# Nanobody mutations against the strand surface of a regulatory protein

The site on this target, a regulatory protein, is built mostly from beta strands, with greasy side chains lying close to polar and charged ones. Such a surface poses a problem of balance: a binder has to cover the nonpolar groups while finding partners for any polar groups it cuts off from water.

The target sequence, which may be one domain of the protein: MKLYVDTQSKQVQVTKDPEPKNDQNGNQRSEKNTGRLMWSTQVFVLDETGGEIITITTAGEKPGVTVGQLVAVEQLEAIPWATNGRNGVAFRAISLKPKAGNSAAK

The starting nanobody (VHH): EVQLVESGGGLVQPGRSLTLSCAASGFTFSDYALGWYRQAPGKQRELVAAISSIPLLIADSVKGRFTISRDNAKNSIYLQMNSLRPEDTALYYCARLRTSSTPEETVWGQGTQVTVSS

The predicted pose of the binder on its target:
Amino acid sequence: MKLYVDTQSKQVQVTKDPEPKNDQNGNQRSEKNTGRLMWSTQVFVLDETGGEIITITTAGEKPGVTVGQLVAVEQLEAIPWATNGRNGVAFRAISLKPKAGNSAAK
Amino acid sequence: EVQLVESGGGLVQPGRSLTLSCAASGFTFSDYALGWYRQAPGKQRELVAAISSIPLLIADSVKGRFTISRDNAKNSIYLQMNSLRPEDTALYYCARLRTSSTPEETVWGQGTQVTVSS
């Protein structure tokens, strides 16, 4: 069962430029069935309950976004994981795109 | 033990300025985003401003009047509040923001009162 986050009620701001999502050897990971290269983009997510930092993984082209920009997030998926007594949440999206030319950081 | 201690609140006249300070301890300060929240009587707590390595989103009601800053060497964040208005009257909290990649909760300070009244 996939868990999706409603992003239409939230503001999402890039906090670091997108970077390759690398494996332990420093090589950029690819999506298994498609071969598309994976990217990590750290963002600040704000809604009426507060704000938090998450890192979003996308596959394909490097997201055309930069630090400080407000972005639209297509299909944000929360992926809970648990391994060796630890747990957390990974986040994936189909795309990150700049919103209509406005930036919250400036 | 994680601690956030706010200071700098007080009673001020409209149009004046205040600087709030938040001293943090018990964690690696540079690893976290922090923020200022406020709660007016009878209202829900709201984000005022947040900061990571850069200033983040700021509430529209204070844009142009309030500035958040960070000094990692002093493990502190600050809120410079200019052109204060009566509607800025609230209990102001420092917060260490949660990072959803791990199950950490937001940590709150005890708050410092700001009262803007003639």

All structures and effects on binding described here were predicted by computation, and none was measured. Residues are numbered sequentially along each chain rather than by an antibody scheme. Each step was made on the best design so far and compared with it.

## Step 1: L to K at position 57

Binder L57, in the CDR2 loop, was changed to lysine. The starting design had no reliable pose on the target, so the leucine's contacts were unknown. The mutation was predicted to destabilize the complex and was dropped. The variant could not be placed reliably either, though the result may mean that this position prefers a largely nonpolar side chain to a charge.

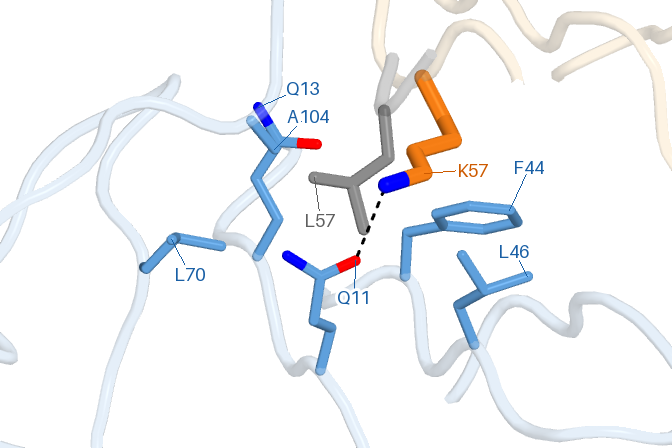
L to K at position 57, with the old side chain in gray, the new one in orange, and target residues including Q13, F44 and L46 in blue. In every panel, a dashed line is a polar contact in that particular model; a bond that most other predictions lack is treated as absent in the text.

## Step 2: I to L at position 54

In the binder's CDR2, I54, whose partners were also unknown, became leucine. This moved the side-chain branch one carbon outward at the same size. The prediction was a less stable complex, so isoleucine stayed. The pose remained uncertain, and no contact explained the difference.

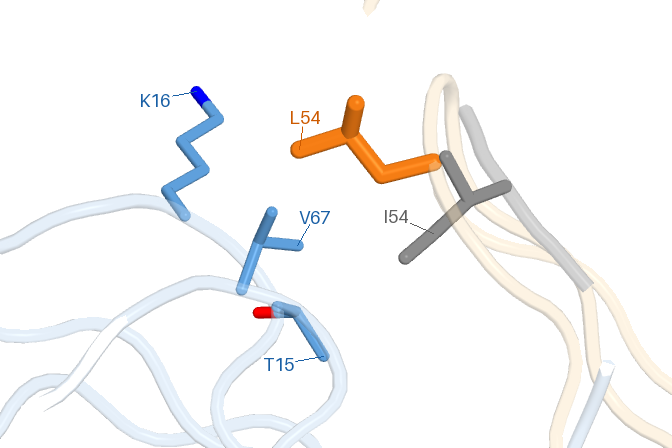
I to L at position 54, shown with target T15, K16 and V67.

## Step 3: S to R at position 100

Binder S100, a CDR3 residue with no assignable contacts, was replaced by the long, positively charged arginine. Predicted stability was about the same, and the starting design was retained. Arginine did not bring the nanobody into a defined position on the target.

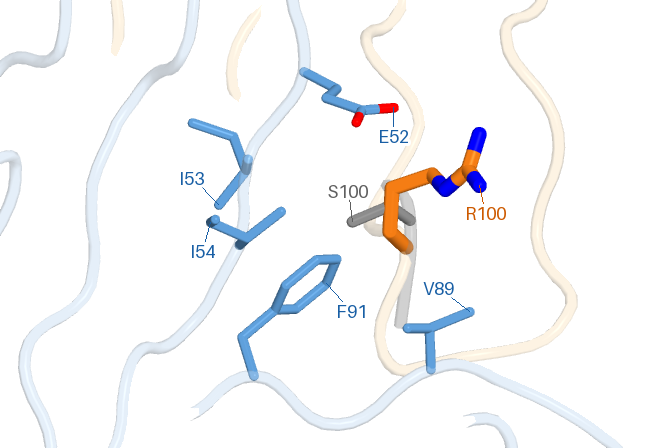
S to R at position 100, shown with target E52, I53, V89 and F91.

## Step 4: S to V at position 100

The same serine, still without known partners, was changed to the small, nonpolar valine. This was predicted neither to stabilize nor to destabilize the complex, and it was not kept. The pose was again unresolved. In this background, position 100 seemed fairly indifferent to side-chain chemistry.

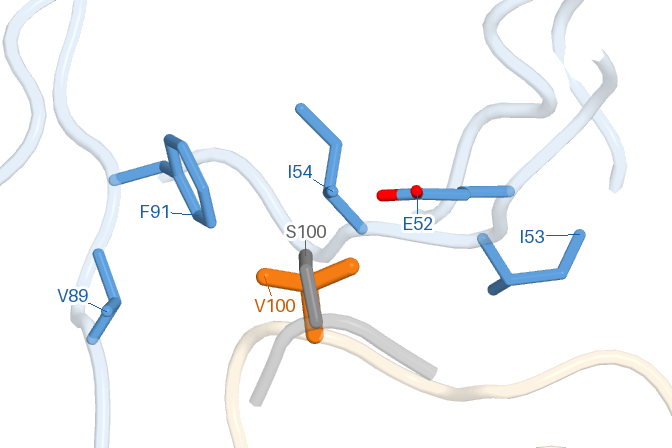
S to V at position 100, drawn with target E52, I53, V89 and F91.

## Step 5: L to N at position 56

Asparagine replaced binder L56 in CDR2, another residue whose contacts could not be read. The complex was predicted to be destabilized, and leucine was retained. No dependable pose emerged. Since the two side chains are similar in length, the loss of nonpolar surface was one possible cause.

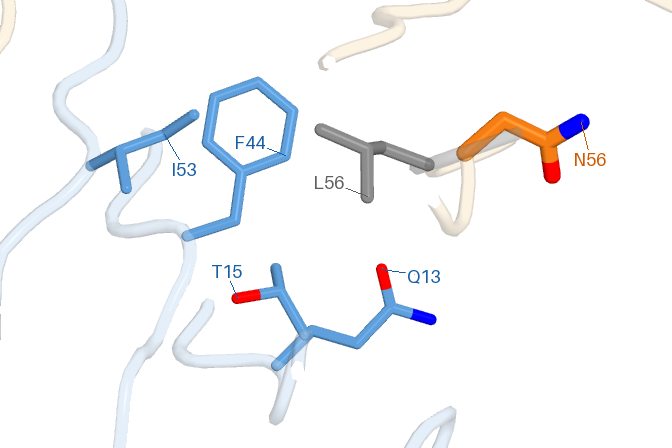
L to N at position 56, shown with target Q13, T15, F44 and I53.

## Step 6: A to Y at position 33

Binder A33 in CDR1, with no established target partner, was enlarged to tyrosine. The mutation was predicted to destabilize the complex and was set aside. The variant's placement was uncertain, so it was only a guess that the ring needed more room than the methyl group had occupied.

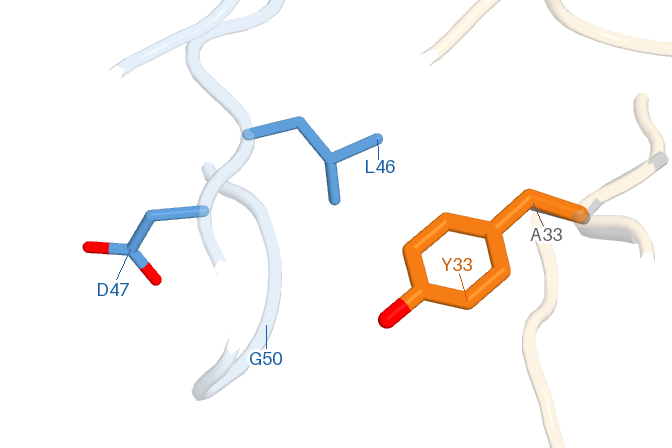
A to Y at position 33, with the old binder laid onto the new pose and target L46, D47 and G50 drawn.

## Step 7: L to W at position 56

Binder L56, its contacts still undefined, was changed to tryptophan. A destabilized complex was predicted, and the starting design remained the best design so far. There was no trustworthy pose to inspect. Taken with the asparagine result, this suggested that position 56 needs both nonpolar character and moderate size.

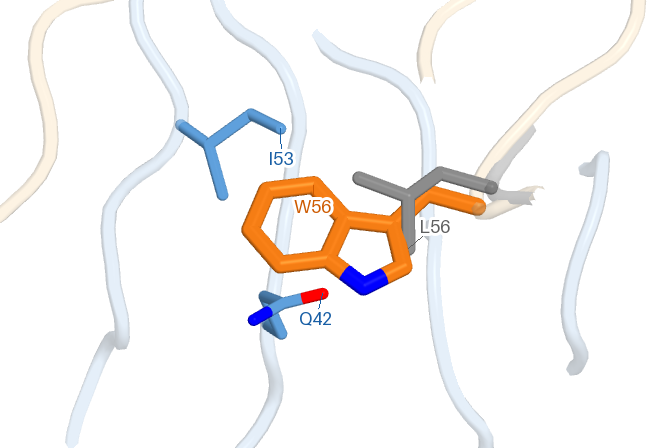
L to W at position 56, with the old binder overlaid on the new pose and target Q42 and I53 drawn.

## Step 8: P to G at position 103

In CDR3, binder P103, which had no assignable contacts, became glycine. The mutation was predicted to stabilize the complex and was carried forward.

The nanobody now took a well-defined pose, in which G103 only grazed target N87 and G88. So light a contact was unlikely to explain the gain. Proline restricts the backbone while glycine allows it many conformations, so the mutation may have freed CDR3 to lie along the target's strands.

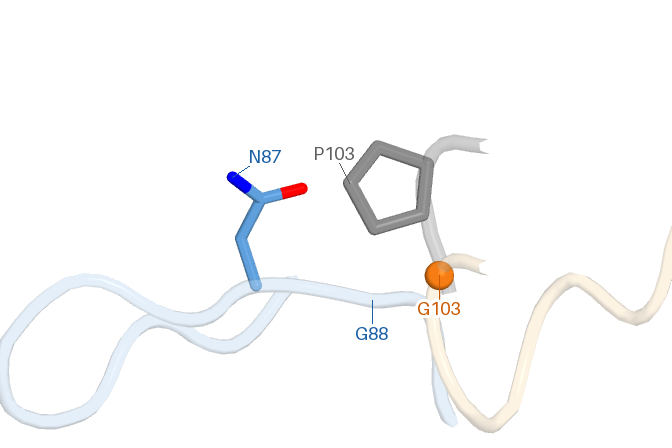
P to G at position 103, shown with target N87 and G88.

## Step 9: S to R at position 100

Arginine was tried at binder position 100 in the G103 background. Here S100 hydrogen bonded to target E52, and its backbone paired with those of target I53 and V89. The predicted stability of the complex was essentially unchanged, so serine stayed.

R100 formed a salt bridge with target E52 and lay against E52 and F91. It kept the backbone bond to V89 but lost the one to I53, while binder S101 gained a backbone bond to target V89. These changes may have offset one another, and a salt bridge often does little more than repay the cost of stripping water from its charges.

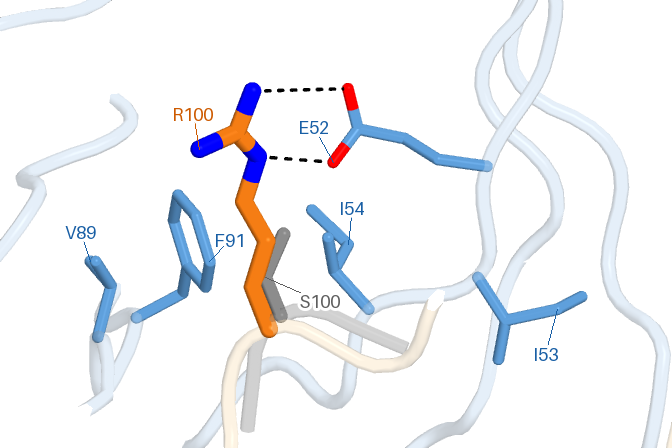
S to R at position 100, drawn with target E52, I53, I54, V89 and F91.

## Step 10: R to Y at position 98

Binder R98 in CDR3 was changed to tyrosine. The arginine had rested against target E52, forming a salt bridge with it, and had shared a backbone hydrogen bond with target I53. Tyrosine was predicted to destabilize the complex and was rejected. The defined pose was lost as well. Because a neutral ring cannot replace a charge pair, R98 probably helped anchor the loop.

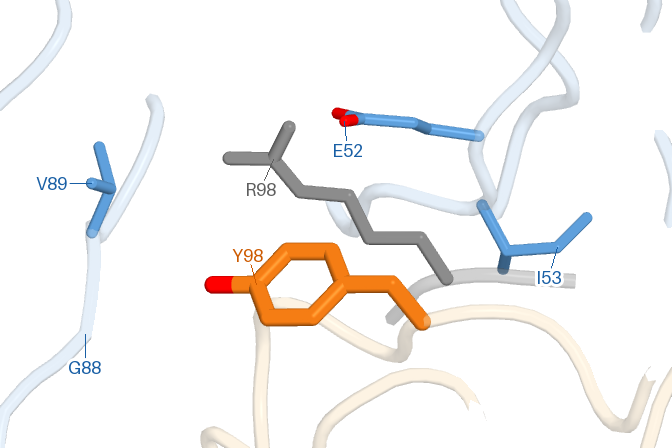
R to Y at position 98, shown with target E52, I53, G88 and V89.

## Step 11: P to Y at position 55

Tyrosine replaced binder P55, a CDR2 residue that just brushed target Q13. The mutation was predicted to destabilize the complex severely, and proline was kept. The variant had no reliable pose. Proline's faint contact did not account for so large a loss; it may have held CDR2 in shape, or the tyrosine may have had no room.

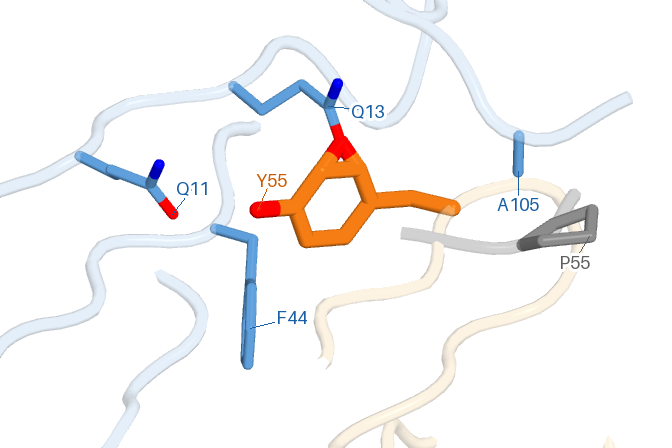
P to Y at position 55, shown with target Q11, Q13 and F44.

## Step 12: S to I at position 52, T to Q at position 99, S to R at position 100 and S to K at position 101

Four binder residues changed together: S52 to isoleucine, T99 to glutamine, S100 to arginine and S101 to lysine. S52, in CDR2, had sat against target T15. In CDR3, T99 had grazed target I53, S100 had hydrogen bonded to target E52, I53 and V89, and S101 had lightly met target T55, W81 and V89.

Together the mutations were predicted to destabilize the complex, and none was kept. The pose became uncertain, and the loss could not be assigned to any one of them. R100 alone had been neutral, which pointed toward the other three or toward crowding among several enlarged side chains.

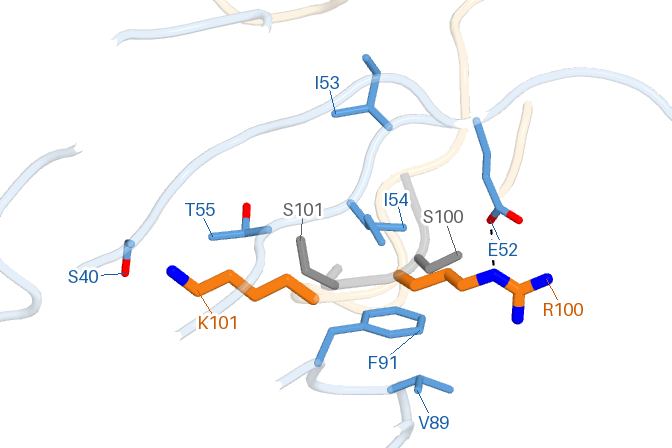
S to R at position 100 and S to K at position 101, shown with target E52, I53, T55, V89 and F91.

## Step 13: T to L at position 99

Binder T99, in glancing contact with target I53, was changed to leucine. The complex was predicted to be less stable, so threonine remained. The variant could not be placed with confidence, leaving the cause unexplained. A greasier side chain beside a nonpolar target residue was evidently not enough.

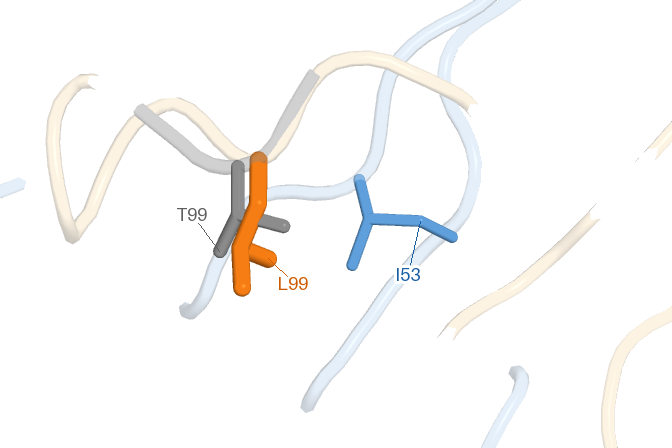
T to L at position 99, shown with target I53.

## Step 14: L to Y at position 57

Binder L57, which now lay against target F44 and L46, became tyrosine. This was predicted to stabilize the complex, and the variant became the best design so far. Y57 met the same two residues. Its flat aromatic ring probably covered this nonpolar patch better than leucine had, a reading that also fits the poorer result with lysine.

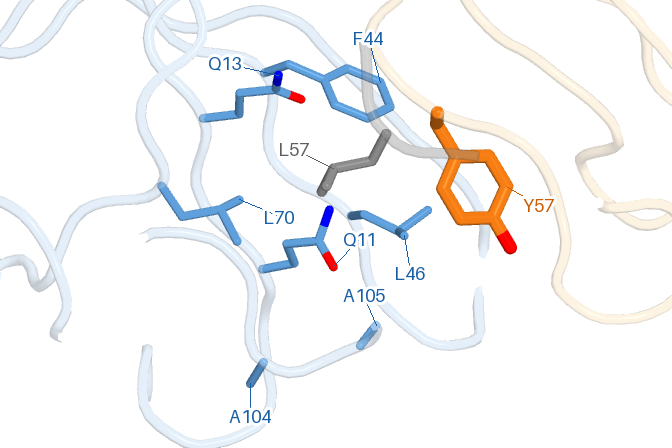
L to Y at position 57, shown with target Q13, F44, L46 and L70.

## Step 15: S to G at position 52

Binder S52, by now only lightly touching target T15, was reduced to glycine. No real change in stability was predicted, and serine was retained. G52 made no persistent contact with the target, which suggested that the serine side chain contributed little in this background.

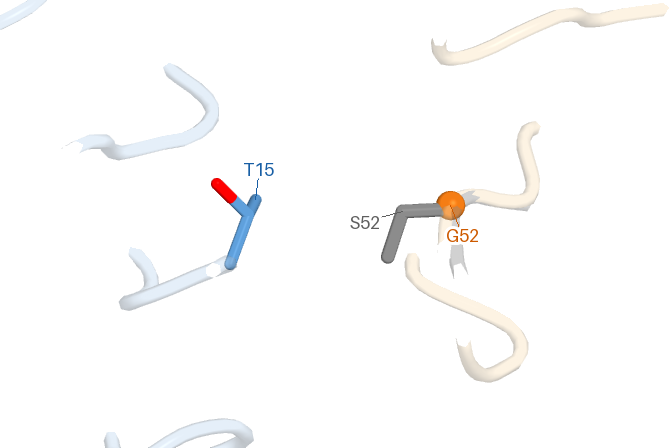
S to G at position 52, shown with target T15.

## Step 16: T to W at position 99

Tryptophan replaced binder T99, which in the Y57 design rested against target I53. The prediction was a stabilized complex, and W99 was carried forward.

W99 kept the contact with I53 and added a hydrogen bond to target T55. Meanwhile binder S100 lost its backbone bond to target I53 and its contact with target F91. Tryptophan offers a hydrogen-bond donor along with its broad surface, which may explain why it fared better than leucine.

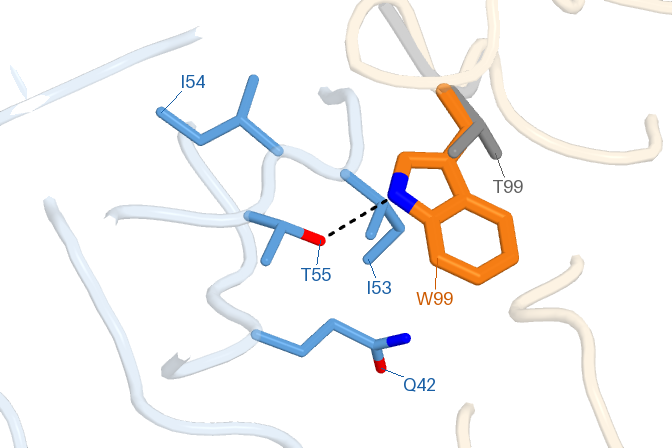
T to W at position 99, shown with target Q42, I53, I54 and T55.

## Step 17: I to V at position 54, W to D at position 99, S to R at position 100 and E to Q at position 104

Binder I54 became valine, W99 aspartate, S100 arginine and E104 glutamine. Beforehand, binder I54 had leaned on target V67, and W99 had engaged target I53 and T55. S100 had hydrogen bonded to target E52 and met target V89 through both packing and a backbone bond. E104 had no lasting target contact. The combination was predicted to stabilize the complex, and all four mutations were kept.

V54 only skimmed target V67 and G68, D99 lay against target I53 without the bond to T55, and Q104 still had no steady partner. R100 formed a salt bridge with target E52, packed against E52, V89 and F91, and made backbone bonds to both I53 and V89. Elsewhere, binder S52 gained a hydrogen bond to the backbone of target T15, binder L56 reached target Q13, and binder L97 reached target I53. Binder Y37 lost its bond to the backbone of target G51.

The spread of these changes suggested a small reseating of the whole interface. No single mutation could take the credit, including R100, which had twice been neutral alone.

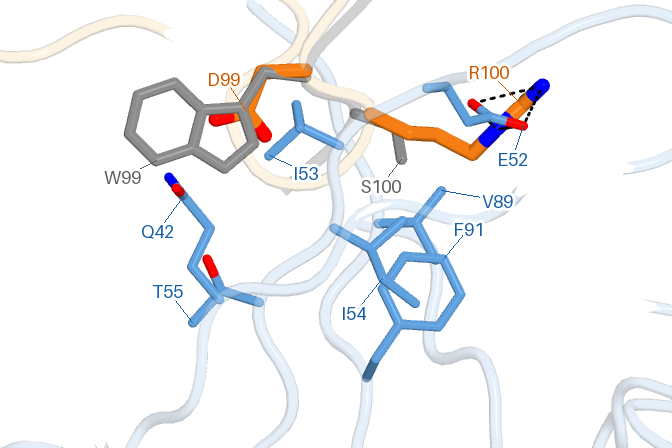
W to D at position 99 and S to R at position 100, shown with target E52, I53, T55, V89 and F91.

## Step 18: L to E at position 97

Binder L97 in CDR3, nestled against target F44 and I53, was changed to glutamate. The mutation was predicted to destabilize the complex and was discarded. E97 still met F44 but no longer I53. Binder Y57 also lost its contact with target F44, and binder S52 its bond to target T15. A carboxylate is costly to bury among nonpolar groups, and it probably disturbed the neighboring CDR2 contacts too.

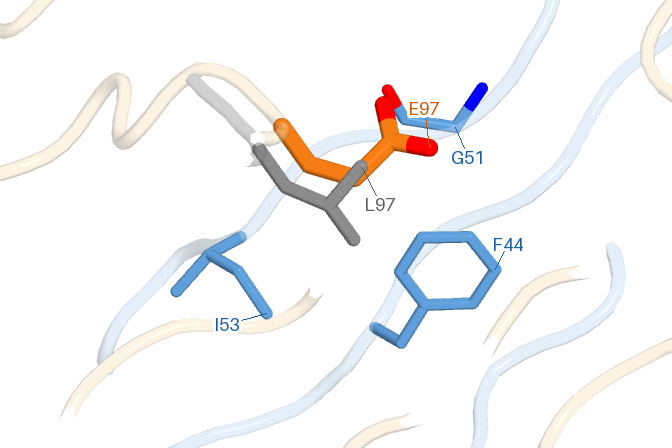
L to E at position 97, shown with target F44, G51 and I53.

## Step 19: D to S at position 31

Binder D31 in CDR1, in marginal contact with target K16, became serine. The complex was predicted to be about as stable as before, and aspartate stayed. S31 touched K16 just as lightly, so the opposite charges had probably added little.

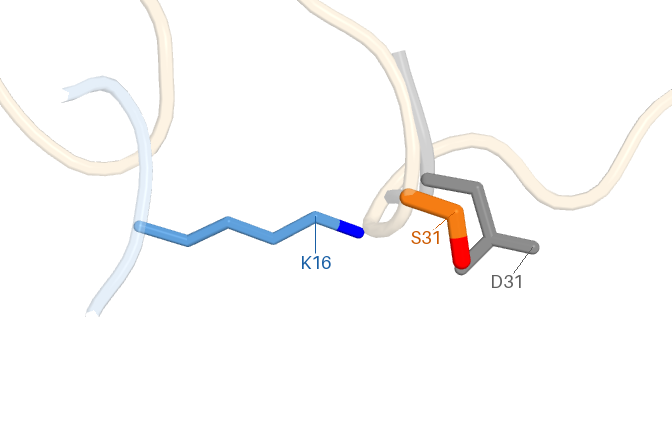
D to S at position 31, shown with target K16.

## The final design

The best design overall came from step 17. Relative to the start it carried V54, Y57, D99, R100, G103 and Q104. It was predicted to form a far more stable complex, with a confidently modelled interface.

Its sequence: EVQLVESGGGLVQPGRSLTLSCAASGFTFSDYALGWYRQAPGKQRELVAAISSVPLYIADSVKGRFTISRDNAKNSIYLQMNSLRPEDTALYYCARLRDRSTGQETVWGQGTQVTVSS

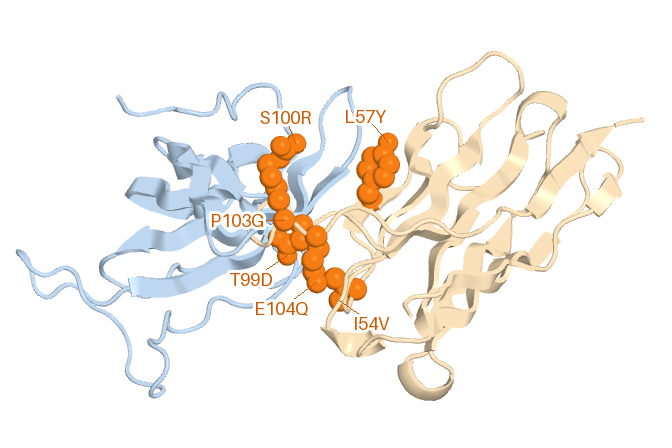
The whole final complex, with the target in pale blue, the binder in pale orange, and side chains that differ from the start as orange spheres.

## What this target wants from a binder

The predictions favored nonpolar cover over target F44, L46 and I53. Binder L47, A50, L56, Y57 and L97 gathered around F44, with Y57 extending to L46, while binder A33, L97 and D99 met I53. Among the variants tried, the preferences were an aromatic ring at binder position 57, leucine at 56 and 97, and a small residue at 33.

They also favored a CDR3 that pairs with the target's strands. Binder R98 and R100 both made backbone bonds to target I53 and salt bridges to target E52, and R100 also bonded to the backbone of target V89. Arginine mattered at 98 but gave no gain by itself at 100. Binder S101 added hydrogen bonds to target T55 and W81, and binder T102 one to target R86. Glycine at 103 was preferred to proline, probably because it let the loop adopt this shape. Position 99 followed no simple rule: tryptophan helped, leucine hurt, and aspartate was tested only alongside other mutations.

In the binder, the predictions argued against lysine at 57 or glutamate at 97 beside the nonpolar patch, a polar or oversized residue at 56, and tyrosine at 33 or 98. Even the subtle change to leucine at 54 was disfavored. The largest predicted penalty came from tyrosine in place of P55, a residue that had hardly met the target at all.